# Shaping a nanobody against a TonB C-terminal domain

A phenylalanine sits on a helix, right beside an aspartate, in the site examined here on a TonB C-terminal domain-containing protein from Bacteroidota. What kind of partner suits it?

Target sequence: MNPDLPVVMVVARDGSRSMFAAAEHSYLREEISKGIPFPDFARICHLEGVVNVRISTDCDGQVTVSDSTGSHPGLLGYVTDCLNSMVLRAEDSKSRDYKLMLKFTMY

Starting nanobody: QVQLQESGGGLVQAGGSLRLSCKASGILSPNTLMTWYRQAPGKERELVALINSSGNSTTVDSVKGRFTISRDNVQNTVYLEMNNLKPEDTAVYYCNAHDFRYRISYWGQGTQVTVSS

Structure prediction before any mutation:
């Protein structure tokens, strides 16, 4: 396993999600998909792009974005706001770190 | 219930300046993305500028260096400073607020900006 590889997720305009079948991070993928809908400004203006982020969760599940880059500053700001508003279920109350790659597509 | 009210539009000569305001009536959560769009007659609505809850802002290339978006979280108001206006900036300008906590978007009714040559 390579712990430096990001969890890759597709955010599509029609609500479809990544078809990667790996069981790894299934709860993270589901929660992120629910919390980051395709944004109205991207739908209206036909924007696509990629956002790379590093997040951490504390023992209460509060998400914090520690590092972020992206192909479009608006998508970057949107993803950062969504993630910083998010609380993830903490099964064992341990803090965790994740690398995410979110790909916004019109399809 | 939140309603957005745009103001500050009008007629201005090319090279002039206007300041648009978008005031929310009601309470928006701190995690609200504010966006300005515009739509000229016969054209699709386009993004102009956006500002996230952290104060990070983006303007599209066609207005970069001329338009500035800012927000006042105390007054619950977003501004669009428009400088060196050109006739191609003529459009109805719309404010949008997306409240991430409640996952609700709000739209204003728009304000007309007309730039004469």
């Amino acid at each position: 396993m390579n712990p430096d590889l990001p969890v890759v997720m597709v955010v599509a305009r029609d609500g479809s999600r990544s078809m990667f079948a790996a069981a790894e991070h299934s709860y993270l993928r589901e929660e992120i998909s629910k919390g980051i809908p395709f944004p109205d400004f991207a739908r209206i203006c036909h924007l696509e792009g990629v956002v790379n982020v590093r997040i951490s969760t504390d023992c209460d599940g509060q998400v914090t974005v520690s590092d972020s880059t992206g192909s479009h500053p608006g998508l970057l700001g949107y993803v950062t706001d969504c993630l910083n508003s998010m609380v993830l279920r903490a099964e064992d109350s341990k803090s965790r770190d994740y690398k995410l790659m979110l790909k916004f597509t019109m399809y | 219930q939140v309603q957005l009210q745009e103001s500050g539009g009008g007629l201005v000569q090319a090279g002039g300046s206007l300041r648009l305001s978008c005031k929310a009536s009601g309470i928006l959560s701190p995690n609200t993305l504010m966006t300005w769009y515009r739509q000229a007659p016969g054209k699709e609505r386009e993004l102009v500028a956006l500002i996230n809850s952290s104060g990070n802002s983006t303007t599209v290339d066609s207005v970069k260096g001329r338009f500035t978006i800012s927000r006042d979280n105390v007054q619950n108001t977003v501004y669009l400073e428009m400088n060196n206006l050109k006739p191609e900036d003529t459009a109805v300008y719309y404010c949008n607020a997306h409240d991430f906590r409640y996952r609700i978007s709000y739209w204003g009714q728009g304000t007309q900006v007309t730039v004469s040559s």

Every structure and binding effect described here is inferred by computation, and none is measured. Each trial alters the parent, meaning the best design so far. All swaps are in the binder, and numbering is sequential along each chain, not by an antibody scheme.

## Trial 1

The starting nanobody has no reliable placement on the target, so its contacts are unknown. What does p.Thr58Ala + p.Ser105Asn, in CDR2 and CDR3, do?

Prediction: The modelled interaction gets weaker. Placement stays uncertain, so no contact explains the loss.

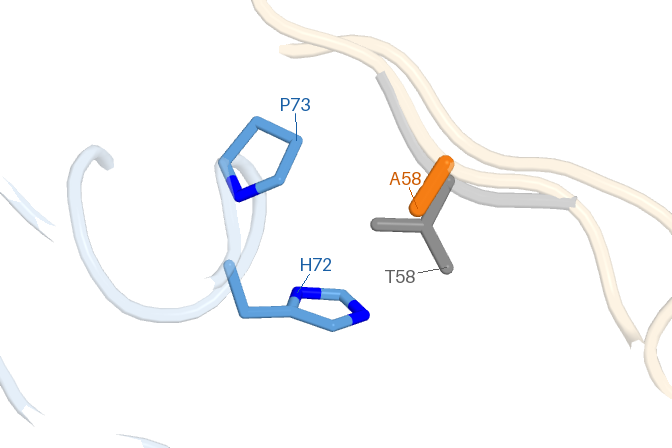
The p.Thr58Ala swap near target His72 and Pro73, with the parent laid onto the variant's pose (old side chain gray, new orange, target residues blue). Only one of the repeated predictions is pictured each time, with dashes for its possible hydrogen bonds; the text counts only contacts that most of the models share.

## Trial 2

Still without known contacts, how does p.Ser53Lys + p.His98Lys + p.Arg103Ser fare, adding two lysines and removing an arginine across CDR2 and CDR3?

Prediction: It underperforms in silico. No dependable pose emerges, and the three effects cannot be separated.

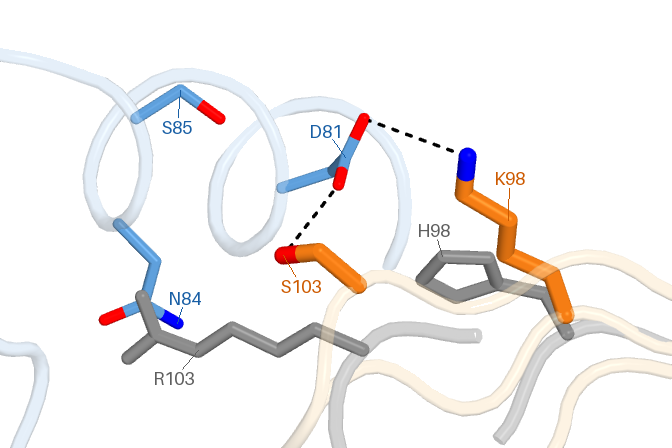
The p.His98Lys + p.Arg103Ser swaps with target Asp81, Asn84 and Ser85, the parent overlaid on the variant's pose.

## Trial 3

What about p.Leu33Val + p.Ser53Thr, which puts β-branched side chains at CDR1 and CDR2 positions with no established partners?

Prediction: Predicted affinity decreases, and the binding mode remains too uncertain to say why.

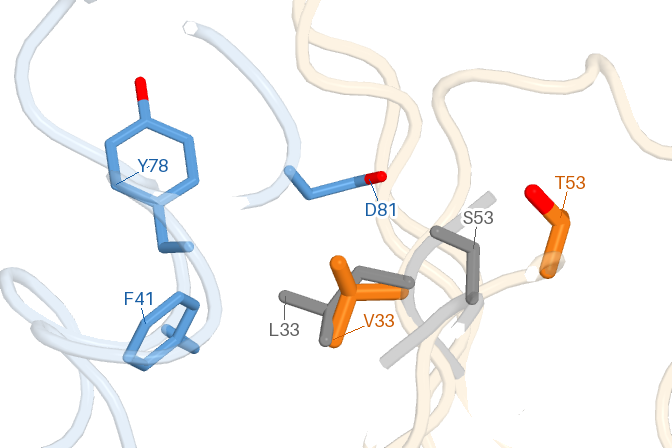
The p.Leu33Val + p.Ser53Thr swaps with target Phe41, Tyr78 and Asp81.

## Trial 4

With p.Asn31Val + p.Thr58Met, two polar residues in CDR1 and CDR2 turn hydrophobic. How does the unplaced parent respond?

Prediction: Predicted affinity is lower, again without a trustworthy pose to interpret. The starting design remains the parent.

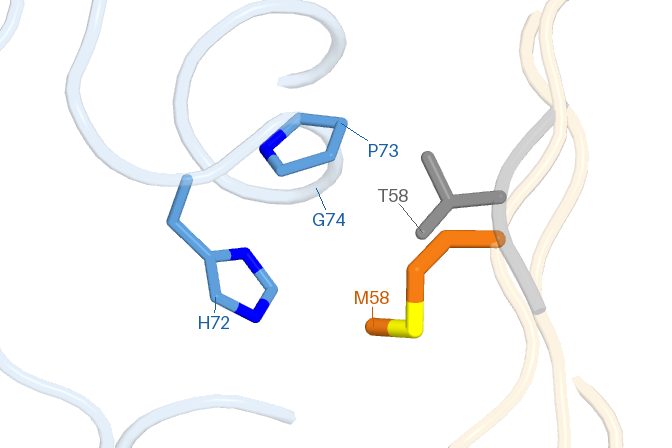
The p.Thr58Met swap with target His72, Pro73 and Gly74.

## Trial 5

In CDR3, p.His98Glu trades a histidine of unknown contacts for a carboxylate. What follows?

Prediction: Predicted affinity increases, and the swap is kept. A credible pose appears, with Glu98 lying against target Pro39 and Asp40 and hydrogen-bonding to the Asp40 backbone. That bond may anchor the loop well enough to offset the nearness of two negative charges.

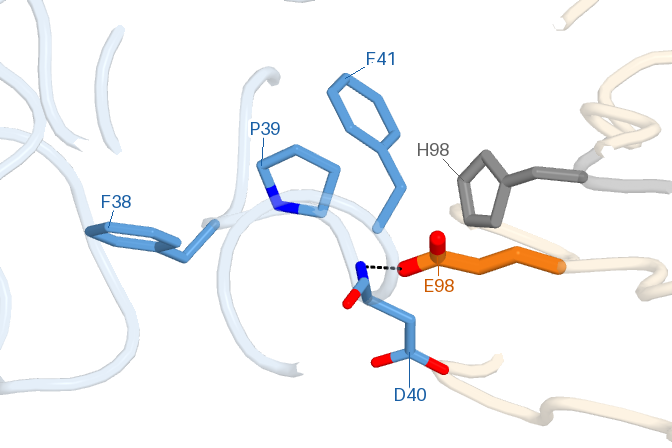
The p.His98Glu swap with target Phe38, Pro39, Asp40 and Phe41.

## Trial 6

Binder Thr58 rests against target Pro73 and Gly74. What happens when p.Thr58Ser removes its methyl group?

Prediction: The swap is predicted to destabilize the complex, and the pose becomes unreliable. The methyl probably supplies useful nonpolar contact with this proline and glycine patch.

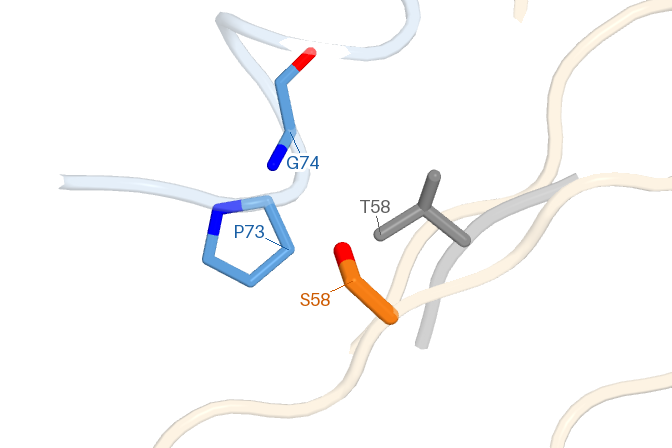
The p.Thr58Ser swap with target Pro73 and Gly74.

## Trial 7

Binder Leu33 contacts target Phe41, Thr58 meets Pro73 and Gly74, and Arg103 grazes Asp4, Pro37 and Phe38. How does p.Leu33Ile + p.Thr58Ser + p.Arg103Thr compare?

Prediction: The modelled interaction gets far weaker, and the binder loses its defined placement. Ser58 is unfavorable alone, and the other swaps may add to the cost.

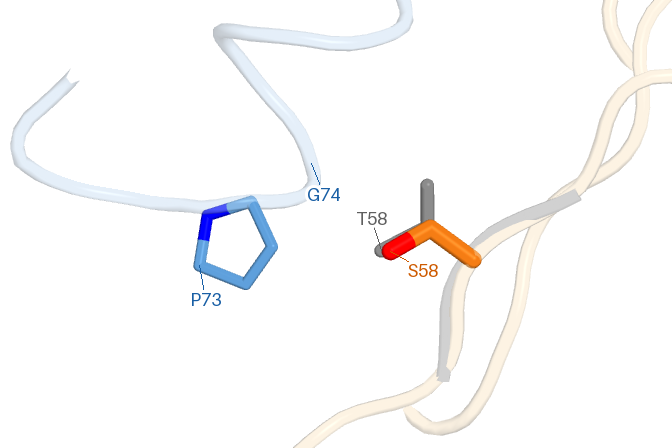
The p.Thr58Ser swap with target Pro73 and Gly74, the variant overlaid on the parent's pose.

## Trial 8

In CDR2, Asn52 leans on target Asp81, while Ser53 has no consistent partner. What comes of p.Asn52Leu + p.Ser53Met?

Prediction: The pair outperforms the parent in silico and is carried forward. Leu52 still meets Asp81, and Met53 makes no lasting contact. Extra hydrophobic surface may suit the nearby target helix, but the contacts do not explain the gain.

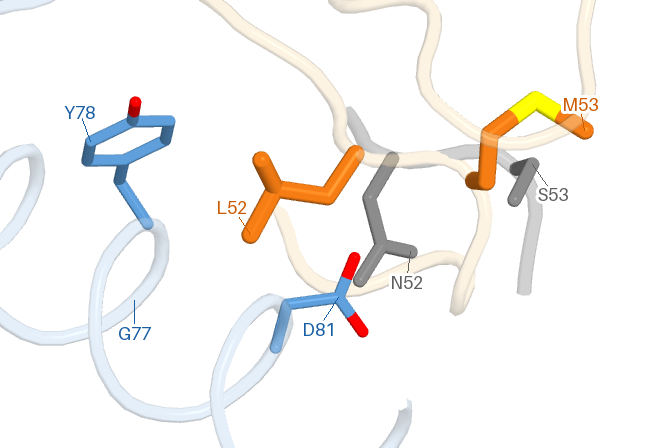
The p.Asn52Leu + p.Ser53Met swaps with target Gly77, Tyr78 and Asp81.

## Trial 9

Ser105 in CDR3 hydrogen-bonds to target Asp40. What does p.Ser105Asp do there?

Prediction: Predicted affinity decreases sharply. The hydrogen bond gives way to two neighboring carboxylates, which probably repel. Binder Arg103 also shifts, trading a salt bridge with target Asp4 for contact with Pro37 and a hydrogen bond to the Phe38 backbone.

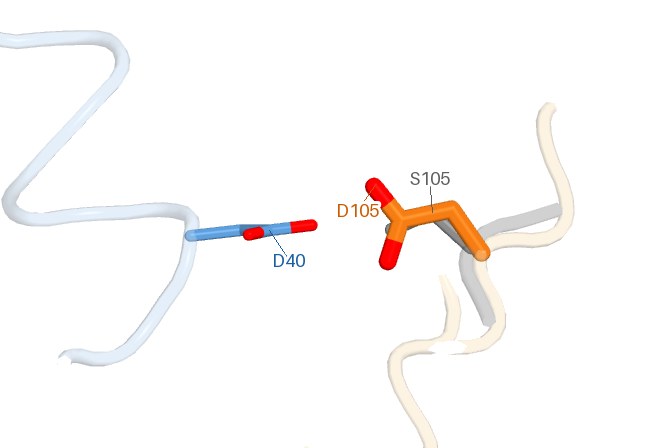
The p.Ser105Asp swap with target Asp40.

## Trial 10

Phe100 in CDR3 touches target Pro37, Tyr78 and Cys82. How does the smaller side chain of p.Phe100Val fare?

Prediction: The modelled interaction gets stronger, and Val100 joins the parent. It touches only Tyr78, and binder Arg103 loses its salt bridge to target Asp4. However, binder Met53 now reaches Tyr78, and the backbones of Met53 and Ser54 hydrogen-bond to target Asp81. Removing the ring may let CDR2 settle closer.

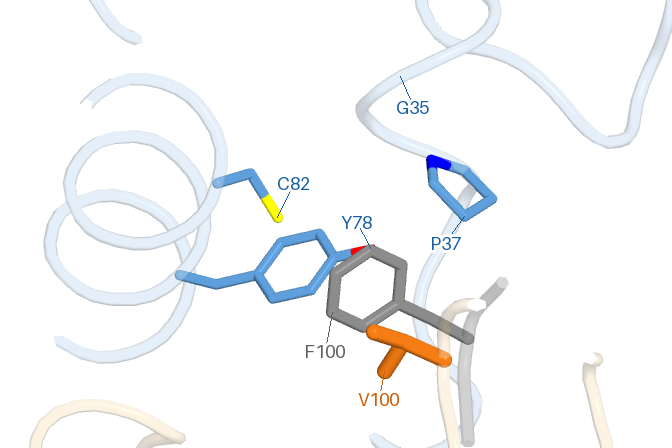
The p.Phe100Val swap with target Gly35, Pro37, Tyr78 and Cys82.

## Trial 11

Binder Leu33 meets target Phe41, Ser54 hydrogen-bonds to Asp81 through both backbone and side chain, and Thr58 contacts Pro73. What is the effect of p.Leu33Ile + p.Ser54Gly + p.Thr58Ile?

Prediction: Predicted affinity is higher, and all three are kept. Ile33 spans target Phe41 and Tyr78, Ile58 covers Pro73 and Gly74, and Gly54 retains the backbone bond. Binder Leu52 leaves Asp81. Broader nonpolar contact plausibly outweighs the lost hydroxyl, though no single swap can take the credit.

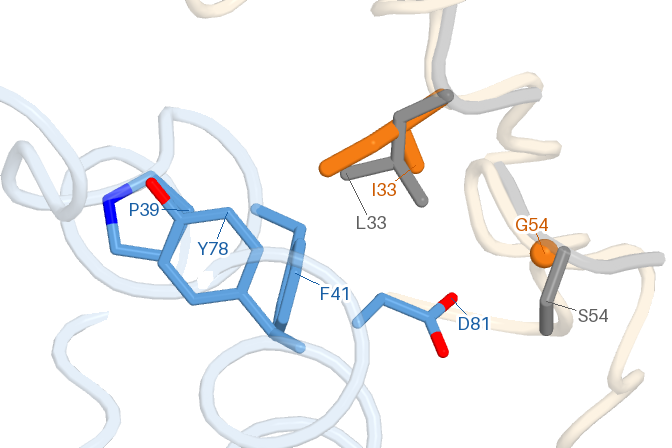
The p.Leu33Ile + p.Ser54Gly swaps with target Pro39, Phe41, Tyr78 and Asp81.

## Trial 12

Pro30 in CDR1 has no regular target partner, and Asn56 in CDR2 just brushes target Asp81. Does p.Pro30Lys + p.Asn56Thr matter?

Prediction: The variant underperforms in silico. Neither new residue engages the target consistently, so contacts offer little explanation. Losing proline's rigidity could loosen CDR1.

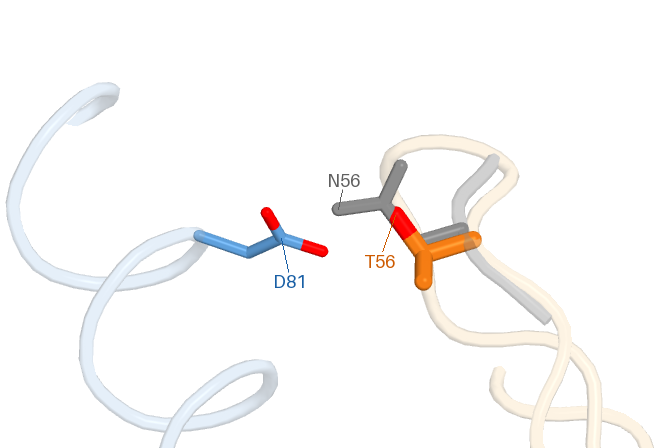
The p.Asn56Thr swap with target Asp81.

## Trial 13

Binder Asn56 skims target Asp81, Tyr102 in CDR3 lacks a stable contact, and Ser105 bonds to target Asp40. Where does p.Asn56Thr + p.Tyr102Leu + p.Ser105Asp lead?

Prediction: Predicted affinity is much lower, despite a new contact between binder Leu47 and target Cys45. Thr56 and Leu102 find no lasting partners, while Asp105 again faces Asp40, the likeliest cause.

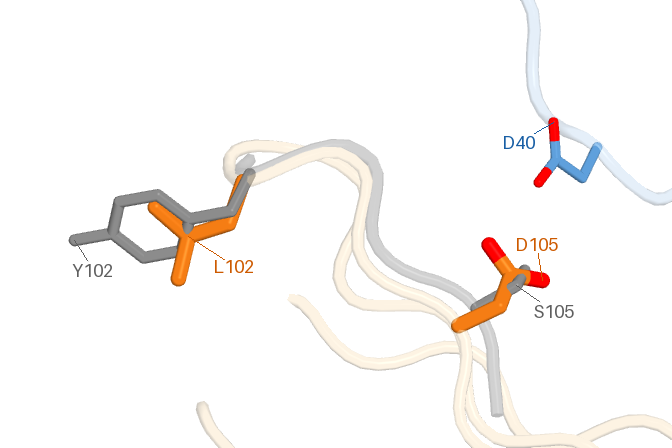
The p.Tyr102Leu + p.Ser105Asp swaps with target Asp40.

## Trial 14

Starting from the same contacts with target Asp81 and Asp40, what if Tyr102 stays and only p.Asn56Thr + p.Ser105Asp is made?

Prediction: This is predicted to destabilize the complex greatly. Thr56 reaches target Gly77, but Asp105 sits near Asp40, and binder Arg103 approaches target Arg43. Binder Tyr37 loses target Phe41 and Cys45, and Met53 loses Tyr78. Charge repulsion seems to disturb the wider interface.

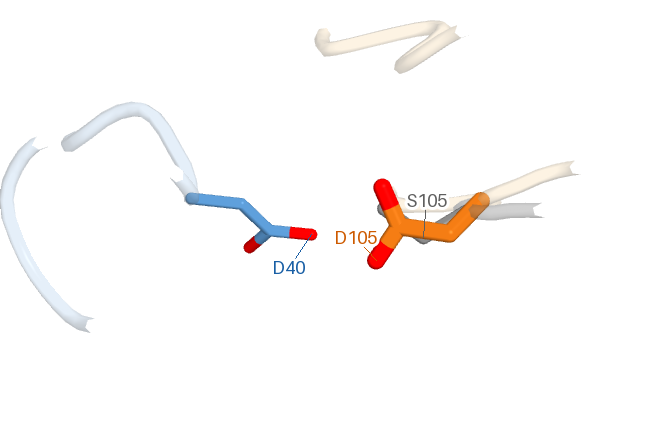
The p.Ser105Asp swap beside target Asp40.

## Trial 15

Binder Leu52 now lies against target Gly77 and Tyr78. What does p.Leu52Val, one carbon shorter, change?

Prediction: The modelled interaction gets much weaker. Val52 contacts target Asp81 instead, and binder Met53 loses Tyr78, although Val100 gains target Pro37. Valine probably lacks the reach to fill the space over Gly77.

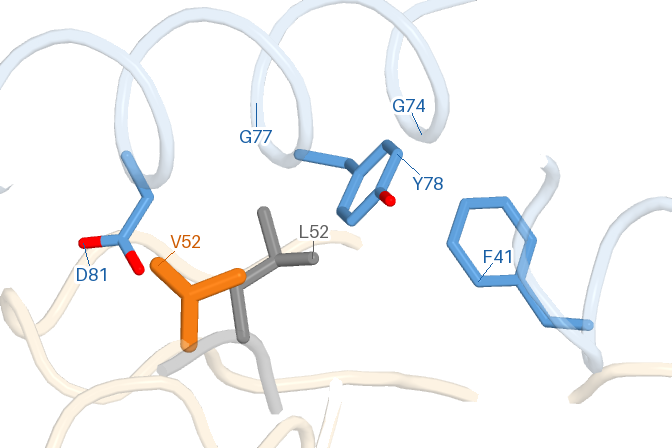
The p.Leu52Val swap with target Phe41, Gly74, Gly77, Tyr78 and Asp81.

## Trial 16

Binder Asn56 touches target Asp81 lightly, and Tyr102 has no firm partner. How does p.Asn56Thr + p.Tyr102Leu compare?

Prediction: Predicted affinity is essentially unchanged, and the parent stays. Neither new residue holds a target contact. This points to Asp105 as the problem in trials 13 and 14, and more tentatively to Lys30 in trial 12.

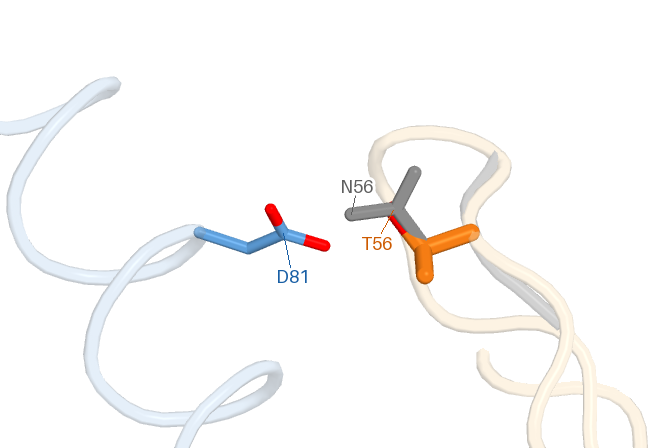
The p.Asn56Thr swap shown with target Asp81.

## What does this target want?

The best design comes from trial 11 and carries p.Leu33Ile + p.Asn52Leu + p.Ser53Met + p.Ser54Gly + p.Thr58Ile + p.His98Glu + p.Phe100Val. It far outperforms the start in silico, though confidence in its modelled interface is only moderate.

Final sequence: QVQLQESGGGLVQAGGSLRLSCKASGILSPNTIMTWYRQAPGKERELVALILMGGNSITVDSVKGRFTISRDNVQNTVYLEMNNLKPEDTAVYYCNAEDVRYRISYWGQGTQVTVSS

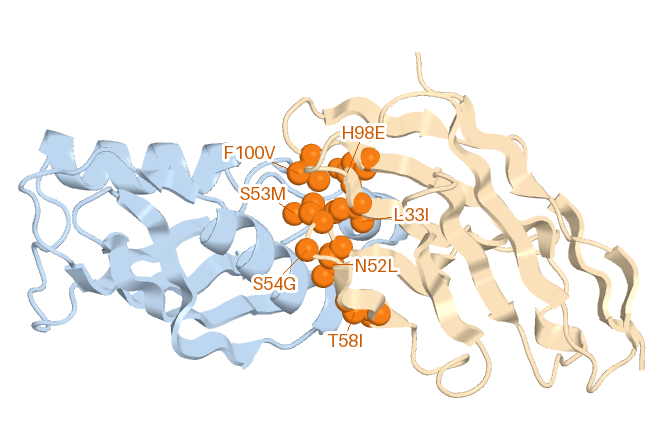
The whole final complex, with the target pale blue, the binder pale orange, and side chains that differ from the start as orange spheres.

The predictions favor hydrophobic cover for the target's two central aromatic rings. Phe41 is surrounded by binder Ile33, Tyr37, Leu47 and Leu50, and Tyr78 by Ile33, Leu52, Met53 and Val100. Size matters: position 52 prefers leucine to valine, while position 100 prefers valine to phenylalanine. Over target Pro73 and Gly74, β-branched threonine or isoleucine appears to suit position 58. Framework Tyr37 and Trp107 cover target Ile44, though neither is varied here.

The favored polar contacts are hydrogen bonds: binder Glu98 to the target Asp40 backbone, the small, neutral Ser105 to Asp40, Tyr37 to the Phe41 backbone, and the Gly54 backbone to Asp81. Positions 56 and 102 seem more forgiving.

The predictions argue against shortening Leu52, trimming position 58 to serine and, less certainly, replacing Pro30. Most consistently, they disfavor aspartate at 105. An acid near target Asp40 appears to pay off where it gains a backbone hydrogen bond, and to cost heavily where it replaces a hydrogen bond with repulsion.